The target was a YbjN domain-containing protein: MRFLALLVEINGNFVKKGKESMGYIESNSADRLKIPTPVTQDRLKDLFNQRSWTWFVDNEGDLGGRWNGYTFYFLLTGTKQEILHILGGWGNPINPDRLPEARAFIADWHRKHLWPKVCSTLNDQGVVNIRVENTVDWESGATDEQLYQQIDCALGTGMQFFEALNEELSL

The starting binder was a 117-residue nanobody (VHH): QVQLVESGGGLVQAGGSLRLSCAASGILLEDFAVAWYRQDPGKQRALVARIKASWFIKYDDSVKGRFTISRDNAKNTVHLQMNSLKPEDTAVYYCNAWDPDTSDEYWGQGTQVTVSS

The predicted pose of the binder on its target:
């Protein structure tokens, strides 16, 4: 709840806040924010800490956290660890009888929205799981502002989609 | 008291199938990262398959397309469907559960899988 309230206020509008919310905390922080640097897991943890977000690193070394009850993972891939994949799961398996309904909702979402990318998976028991994705190639590095923008978009639009799906399926 | 109990192992001919089950008590597996590991005689345990957050699944390359991990939250169990079994799949298979909130880790006792040529 606490993290969602902060994210919804920041992410739900995608409208720039007042100038004072940016760039005047410390000279070192301001200098770092203007210079693109490589994306790393430690850097992501620092950004989460600056937002007072809790996070975990699992026994595979993957960074994750929870927002509004939804779990998201932050994966770095590519030959230089330059690609940031932000993945979130709905967590509610869908009976295959409802698969056409879910697919129609996802297709309509993609026609109407730029984010997130939505995928479904089907296991051998016929259960469908829904996940959201946001992926950026940071080969040339990223500023802290650029990383926050990707993170906020991924979390905000991902949760927006999950809540809309809950409503559509009467959950 | 947390307990993980594996079942479904046994002897099977090459090309056959087995379904392993991991039943939990004292925890809700839906809140855990759950994995199957294998142990060959004289070797360390190696990851076979893992499901995290009920939707994020990873397989060792040697089992992709043949093994499927799945979660049944209503029965508080996790399964490993093992198809097209080969003699090199012979090992003791262990269920593992890891809590991302507390870092607690639990292991089952293991179940033997033996694939005859």
């Amino acid at each position: 709840m606490r993290f969602l309230a902060l994210l919804v206020e920041i992410n739900g509008n995608f409208v720039k806040k007042g100038k004072e919310s940016m760039g005047y905390i410390e000279s070192n922080s301001a200098d770092r924010l203007k210079i693109p640097t490589p994306v790393t897991q430690d850097r992501l943890k620092d950004l989460f800490n600056q937002r007072s977000w809790t996070w975990f690193v699992d026994n595979e070394g993957d960074l994750g956290g929870r927002w509004n009850g939804y779990t998201f993972y932050f994966l770095l891939t590519g030959t230089k660890q330059e690609i940031l994949h932000i993945l979130g799961g709905w967590g509610n398996p869908i009976n295959p009888d409802r698969l056409p309904e879910a697919r129609a909702f996802i297709a309509d979402w993609h026609r109407k929205h730029l984010w997130p990318k939505v995928c479904s998976t089907l296991n051998d028991q016929g259960v469908v799981n829904i996940r959201v994705e946001n992926t950026v190639d940071w080969e040339s590095g990223a500023t802290d502002e650029q990383l926050y923008q990707q993170i906020d978009c991924a979390l905000g639009t991902g949760m927006q989609f999950f809540e809309a799906l809950n409503e559509e399926l009467s959950l | 008291q947390v307990q993980l109990v594996e079942s479904g192992g046994g002897l099977v001919q090459a090309g056959g199938s087995l379904r392993l089950s991991c039943a939990a008590s004292g925890i809700l597996l839906e809140d855990f990262a759950v994995a199957w590991y294998r142990q060959d005689p004289g070797k360390q345990r190696a990851l076979v398959a893992r499901i995290k957050a009920s939707w994020f699944i990873k397989y060792d390359d040697s089992v992709k397309g043949r093994f499927t991990i799945s979660r049944d939250n209503a029965k508080n169990t996790v399964h490993l469907q093992m198809n097209s079994l080969k003699p090199e799949d012979t090992a003791v298979y262990y269920c593992n559960a890891w809590d991302p909130d507390t870092s607690d880790e639990y292991w089952g006792q293991g179940t033997q899988v033996t694939v005859s040529s």

The site lay across the target's strands and adjoining loops. The target's acidic Asp58, Glu60 and Asp62 formed salt bridges with binder Lys52 in CDR2, and target Glu60 also paired with binder Arg50 and Lys58. Nearby, binder Trp55 and Phe56 covered a more hydrophobic patch around target Tyr73, Leu75 and Leu87. From CDR3, Trp98 and Pro100 rested against target Phe56, Asp58 and Asn59.

Residues are numbered sequentially along each chain, without an antibody scheme, and belong to the binder unless marked as the target's. Every structure and outcome here was computed, and none was measured.

The first candidate put leucine in place of Lys52 and isoleucine in place of Ala53. In summary, it was a large predicted setback. Lys52 had bridged the acidic cluster and leaned on target Tyr73, while Ala53 had sat against target Thr71. The mutant could not be placed reliably, plausibly because leucine offered the acids no counter-charge, though the bulkier isoleucine may have contributed.

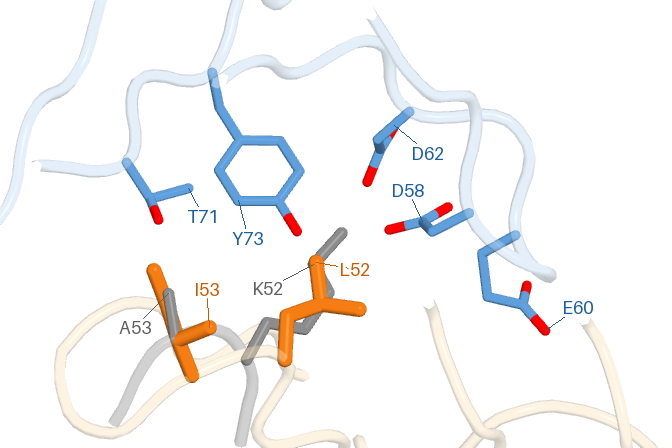
Leucine in place of Lys52 and isoleucine in place of Ala53, with old side chains gray, new ones orange, and target Asp58, Glu60, Asp62, Thr71 and Tyr73 blue. Throughout, dashed lines are the polar contacts of just the one model drawn; the text counts only contacts that most of the models share.

With leucine in place of both Ala53 and Trp98, the predicted binding call was a loss. Ala53 had touched target Thr71, and Trp98 had covered target Asp58 and Asn59. No dependable complex emerged, so crowding at 53 and the missing ring at 98 remained only possible causes.

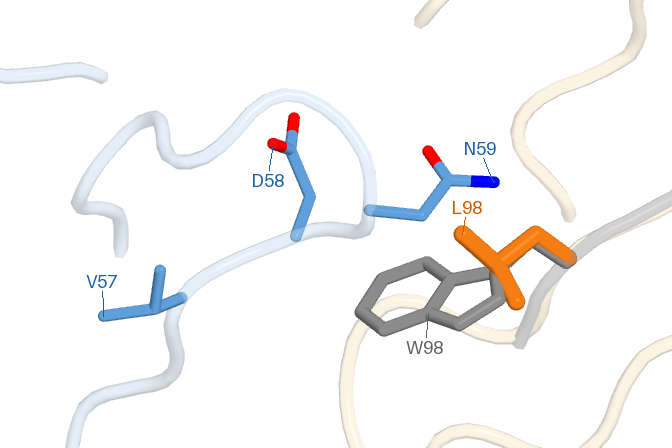
Leucine in place of Trp98, laid onto the earlier pose beside target Val57, Asp58 and Asn59.

The next candidate had leucine in place of Phe56, phenylalanine in place of Trp98 and aspartate in place of Glu105. Its predicted binding looked like a wash. Leu56 kept target Tyr73 but no longer reached target Leu75 or Leu87. Phe98 held the tryptophan's contacts with target Asp58 and Asn59, suggesting that a smaller ring could serve there, and Asp105 gave up a faint touch on target Asn59. The starting design remained the running best.

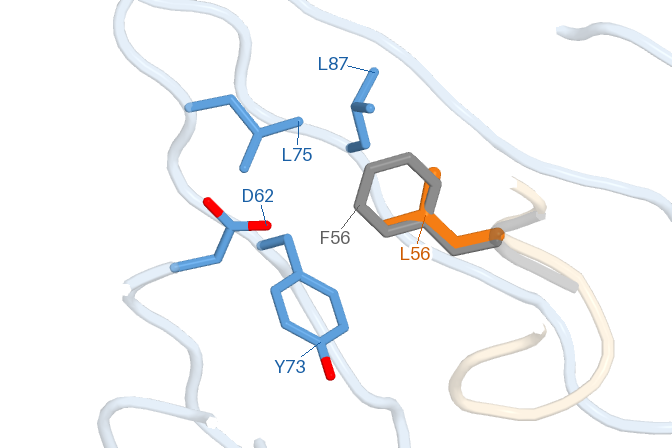
Leucine in place of Phe56, near target Asp62, Tyr73, Leu75 and Leu87.

Leucine in place of Arg50, proline in place of Trp55 and aspartate in place of Asn96 added up to a severe predicted setback. Arg50 had paired with target Glu60, Trp55 had spread over target Tyr73, Leu87, Gly88, Gly89 and Arg131, and Asn96 had grazed target Asn59. The mutant's position was uncertain. Removing a salt bridge and a broad ring together was probably costly, and proline may also have distorted CDR2.

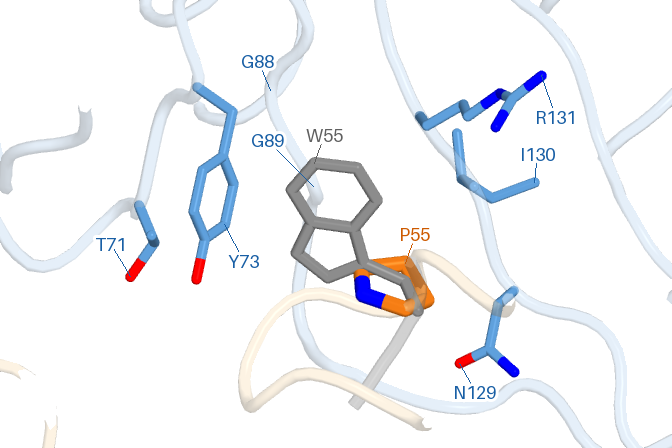
Proline in place of Trp55, laid onto the earlier pose near target Tyr73, Gly88, Gly89, Asn129 and Arg131.

For glutamine in place of Trp55 and tryptophan in place of Pro100, the computed binding call was a large loss. Trp55 had lain across the target's strands and Pro100 against target Phe56, but the mutant found no convincing fit. Glycines such as target Gly88 and Gly89 can leave room for a flat ring close to the backbone, which glutamine would probably fill poorly. The added bulk at 100 could also have mattered.

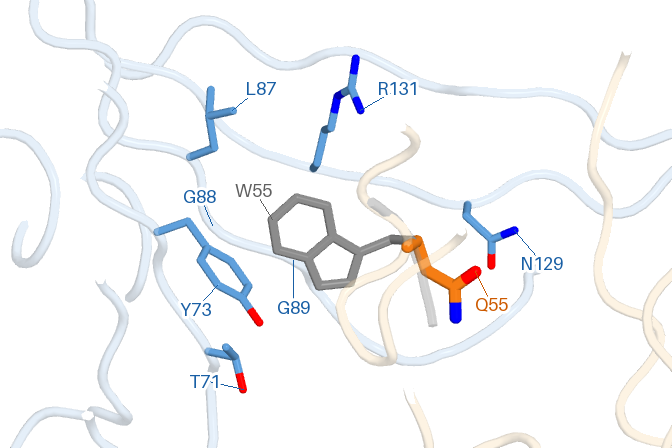
Glutamine in place of Trp55, near target Tyr73, Leu87, Gly88, Gly89 and Arg131.

A candidate with serine in place of Arg50, leucine in place of Lys52 and tyrosine in place of Phe56 looked like a step backward in the prediction. Its contacts could not be assigned with confidence. The mutations removed positive charges that had faced the target's acids and added a hydroxyl to a ring that had met target Tyr73, Leu75 and Leu87. Either change could have spoiled the match.

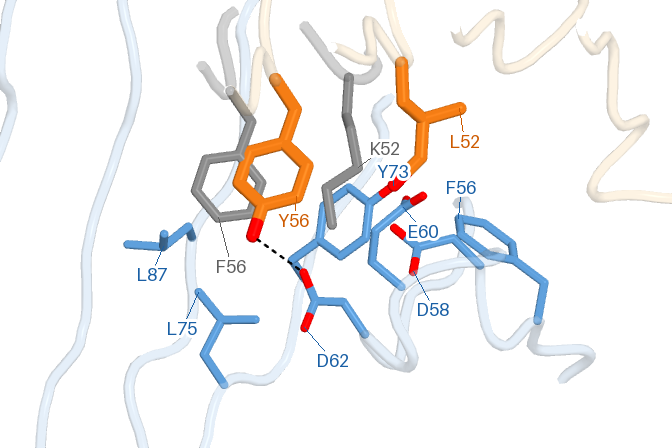
Tyrosine in place of Phe56 and leucine in place of Lys52, near target Asp58, Glu60, Asp62, Tyr73, Leu75 and Leu87.

Phenylalanine in place of Leu29 and proline in place of Ala33, both in CDR1, came with aspartate in place of Glu105 in CDR3. The result was a large predicted improvement. Position 29 still made no lasting contact, Pro33 newly brushed target Asp58 and Tyr73, and Asp105 turned a faint touch on target Asn59 into a hydrogen bond. Elsewhere, Asp31 gained a salt bridge to target Arg66 and a hydrogen bond to target Thr71, while framework Arg19 hydrogen-bonded to target Gln125. The CDR1 mutations may have shaped the loop to present Asp31, but no single mutation could be credited. All three were carried forward in the new running best.

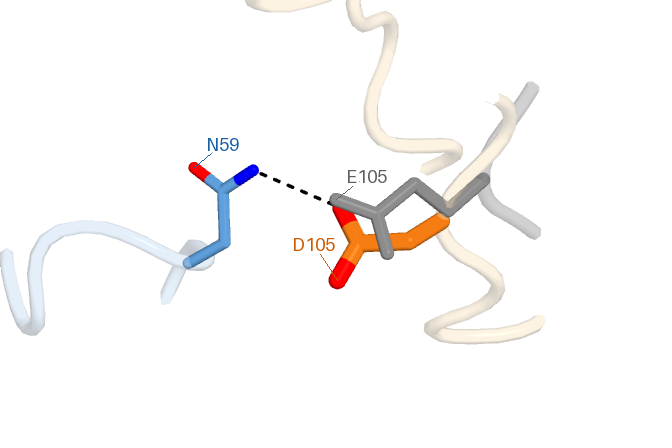
Aspartate in place of Glu105, beside target Asn59.

With tyrosine in place of Trp98 and glutamate in place of Asp104, the predicted binding call was a gain. In the running best, Trp98 had spanned target Phe56 through Asn59, whereas Tyr98 kept only target Asp58 and Asn59. Neither residue at 104 held a contact. Asp31 now nestled against target Arg66, and Lys52 and Pro100 against target Asp58, although hydrogen bonds to target Asn59 and Asn129 disappeared. The smaller ring perhaps let its neighbors settle closer, but its effect was not isolated. Both mutations joined the running best.

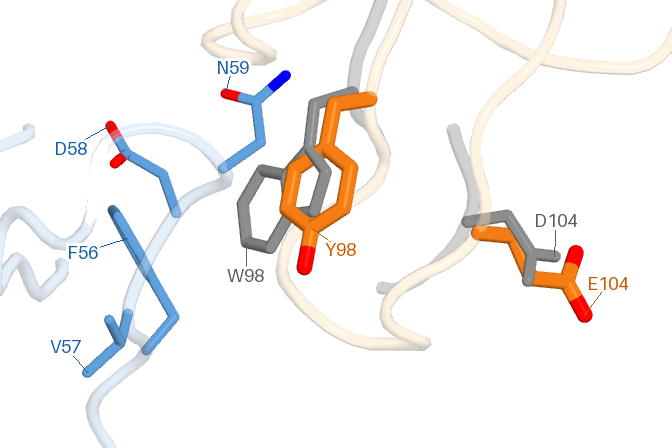
Tyrosine in place of Trp98 and glutamate in place of Asp104, with target Phe56, Val57, Asp58 and Asn59.

Leucine in place of Phe56 and arginine in place of Tyr98 amounted to a major predicted setback. The old rings had rested on target Tyr73 and Leu75 and on target Asp58 and Asn59, respectively, and no trustworthy arrangement replaced them. Since Leu56 had appeared in a neutral candidate, suspicion fell more on arginine, whose flexible chain may have been a poor substitute for a ring despite the nearby acid.

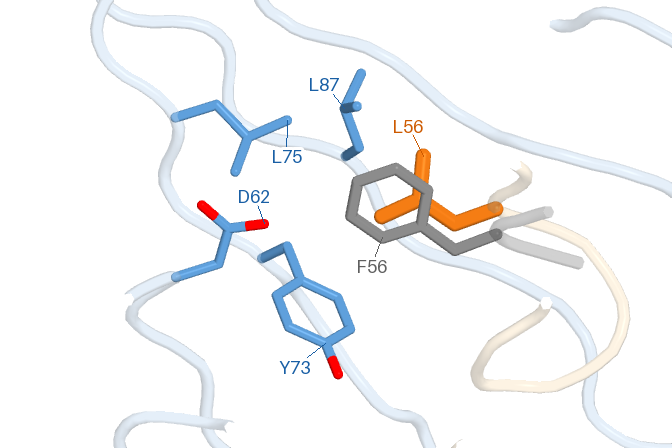
Leucine in place of Phe56, with target Asp62, Tyr73, Leu75 and Leu87.

For glutamate in place of Asp101 and phenylalanine in place of Asp105, the computed binding call was a heavy loss. Asp101 had formed a salt bridge with target Arg66, which Glu101 failed to keep despite its identical charge, suggesting that length mattered. Phe105 lay more fully against target Asn59 than the aspartate had, but packing elsewhere on target Arg66 and Asp58 fell away.

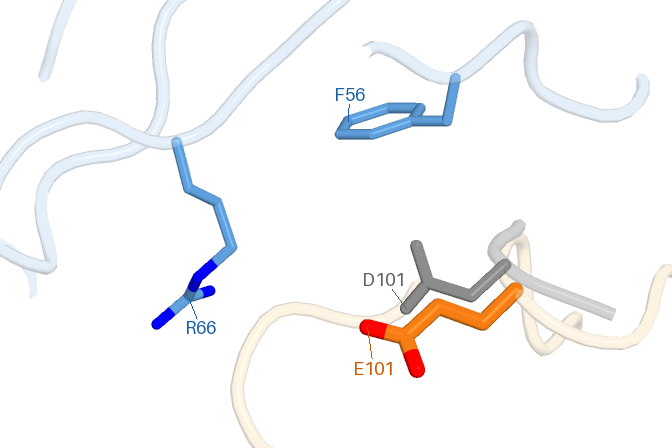
Glutamate in place of Asp101, near target Phe56 and Arg66.

The candidate with glutamate in place of Ser54 and phenylalanine in place of Tyr98 looked like a long step backward in predicted binding. Ser54 had only skimmed target Gly91, whereas Glu54 met target Asn129 through packing and a backbone hydrogen bond. Phe98 added target Phe56 and Val57 to the tyrosine's contacts. Meanwhile, Arg19 lost its bond to target Gln125, and Asp31 and Pro33 lost packing on target Arg66 and Asp58. This mixed exchange did not explain so large a drop.

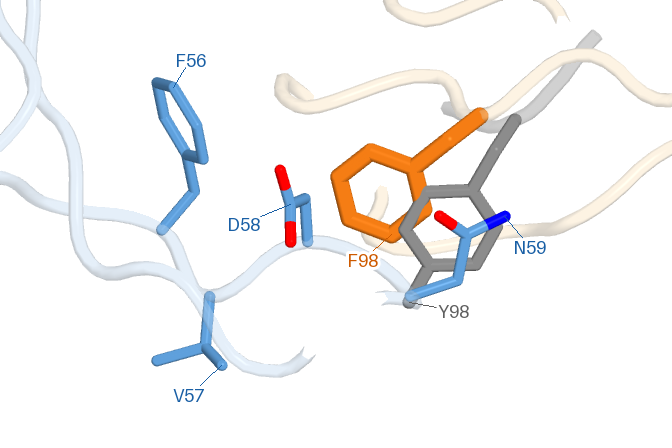
Phenylalanine in place of Tyr98, beside target Phe56, Val57, Asp58 and Asn59.

Serine in place of Asp31, glutamine in place of Tyr98 and serine in place of Pro100 summed to a large predicted setback. Asp31 had engaged target Arg66 and Thr71, while Tyr98 and Pro100 had covered target Phe56, Asp58 and Asn59. No clear binding mode was found, perhaps because neutral polar side chains replaced neither the charge nor the rings.

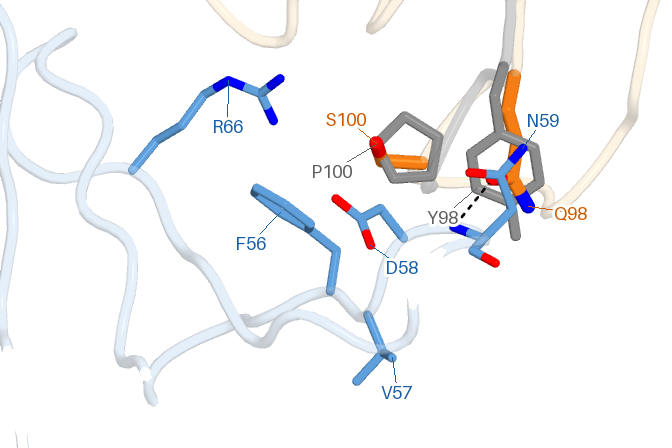
Glutamine in place of Tyr98 and serine in place of Pro100, near target Phe56, Asp58, Asn59 and Arg66.

With glycine in place of Arg50, phenylalanine in place of Tyr98 and tryptophan in place of Pro100, the modelled binding call was a loss. Gly50 abandoned the salt bridge to target Glu60. Phe98 traded target Asn59 for target Phe56 and Val57, and Trp100 kept target Phe56 while exchanging target Asp58 for target Arg66. Asp31 lost its salt bridge to that arginine, so the new packing may have been too little to offset the broken charge pairs.

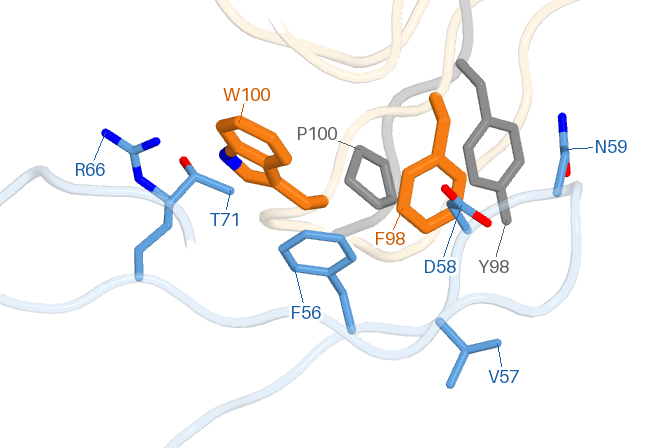
Phenylalanine in place of Tyr98 and tryptophan in place of Pro100, near target Phe56, Val57, Asp58, Asn59 and Arg66.

Serine in place of both Glu30 and Phe32 looked like a step backward in the computation. Glu30 had made no steady contact, Phe32 had only grazed target Arg66, and neither serine engaged the target. Pro100 also slipped off target Asp58. The contacts explained little, though Phe32 may have supported the shape of CDR1.

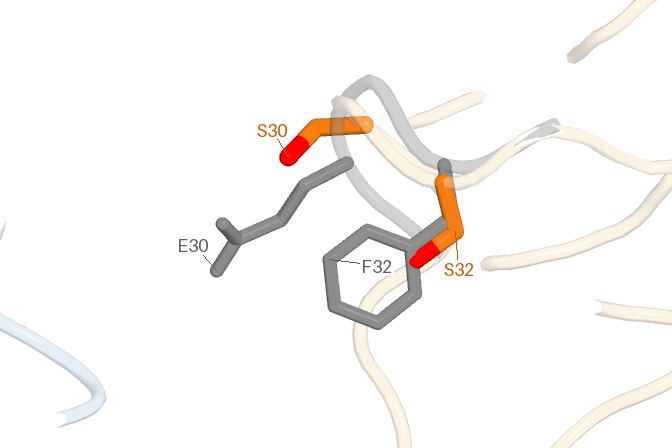
Serine in place of Phe32 and Glu30, with the old binder laid onto the new pose and no target residue near enough to draw.

Histidine in place of Arg50 and glutamate in place of Trp55 came out as a severe predicted setback. His50 still touched target Glu60 and hydrogen-bonded to target Asn59, but the salt bridge was gone. Glu55 kept only target Asn129 from the tryptophan's wide footprint. The binder shifted, and Asp31 lost its salt bridge to target Arg66 and its hydrogen bond to target Thr71. A carboxylate was probably ill suited to the surface the ring had covered.

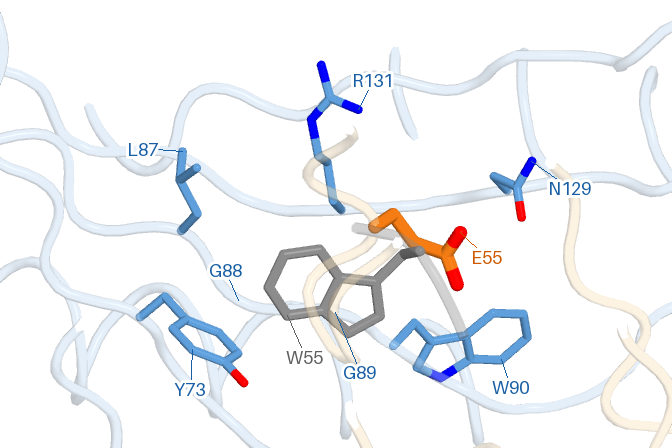
Glutamate in place of Trp55, near target Tyr73, Leu87, Gly88, Gly89, Asn129 and Arg131.

The best design overall carried Phe29, Pro33, Tyr98, Glu104 and Asp105: QVQLVESGGGLVQAGGSLRLSCAASGILFEDFPVAWYRQDPGKQRALVARIKASWFIKYDDSVKGRFTISRDNAKNTVHLQMNSLKPEDTAVYYCNAYDPDTSEDYWGQGTQVTVSS

It was predicted to bind far better than the start, with a confidently modelled interface.

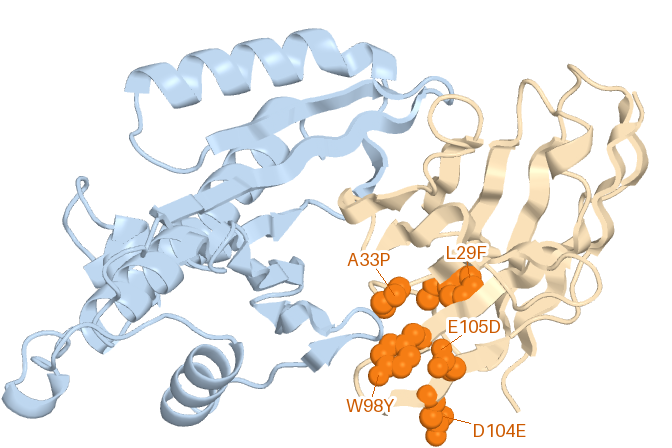
The whole final complex, with the target pale blue, the binder pale orange and the side chains that differ from the start as orange spheres.

Taken together, the predictions favored a binder that matched both of the target's charged patches. Arg50, Lys52 and Lys58 supplied positive charge to target Asp58, Glu60 and Asp62, while the short acids Asp31 and Asp101 paired with target Arg66. The predictions also favored rings for packing: a broad Trp55 over target Gly88 and Gly89, a hydrophobic Phe56 by target Tyr73 and Leu75, an aromatic residue at 98 on target Asp58 and Asn59, and compact prolines at 33 and 100. Framework Arg19, Thr68 and Gln81 offered polar side chains to target Asn123 through Gln125, although they, like Lys58, were never varied.

Because mutations always came in groups, these preferences remained inferences. The predictions argued against stripping CDR2 of its positive charges, replacing Trp55, putting a nonaromatic residue at 98 or disturbing the acids around target Arg66, even where new contacts appeared in exchange.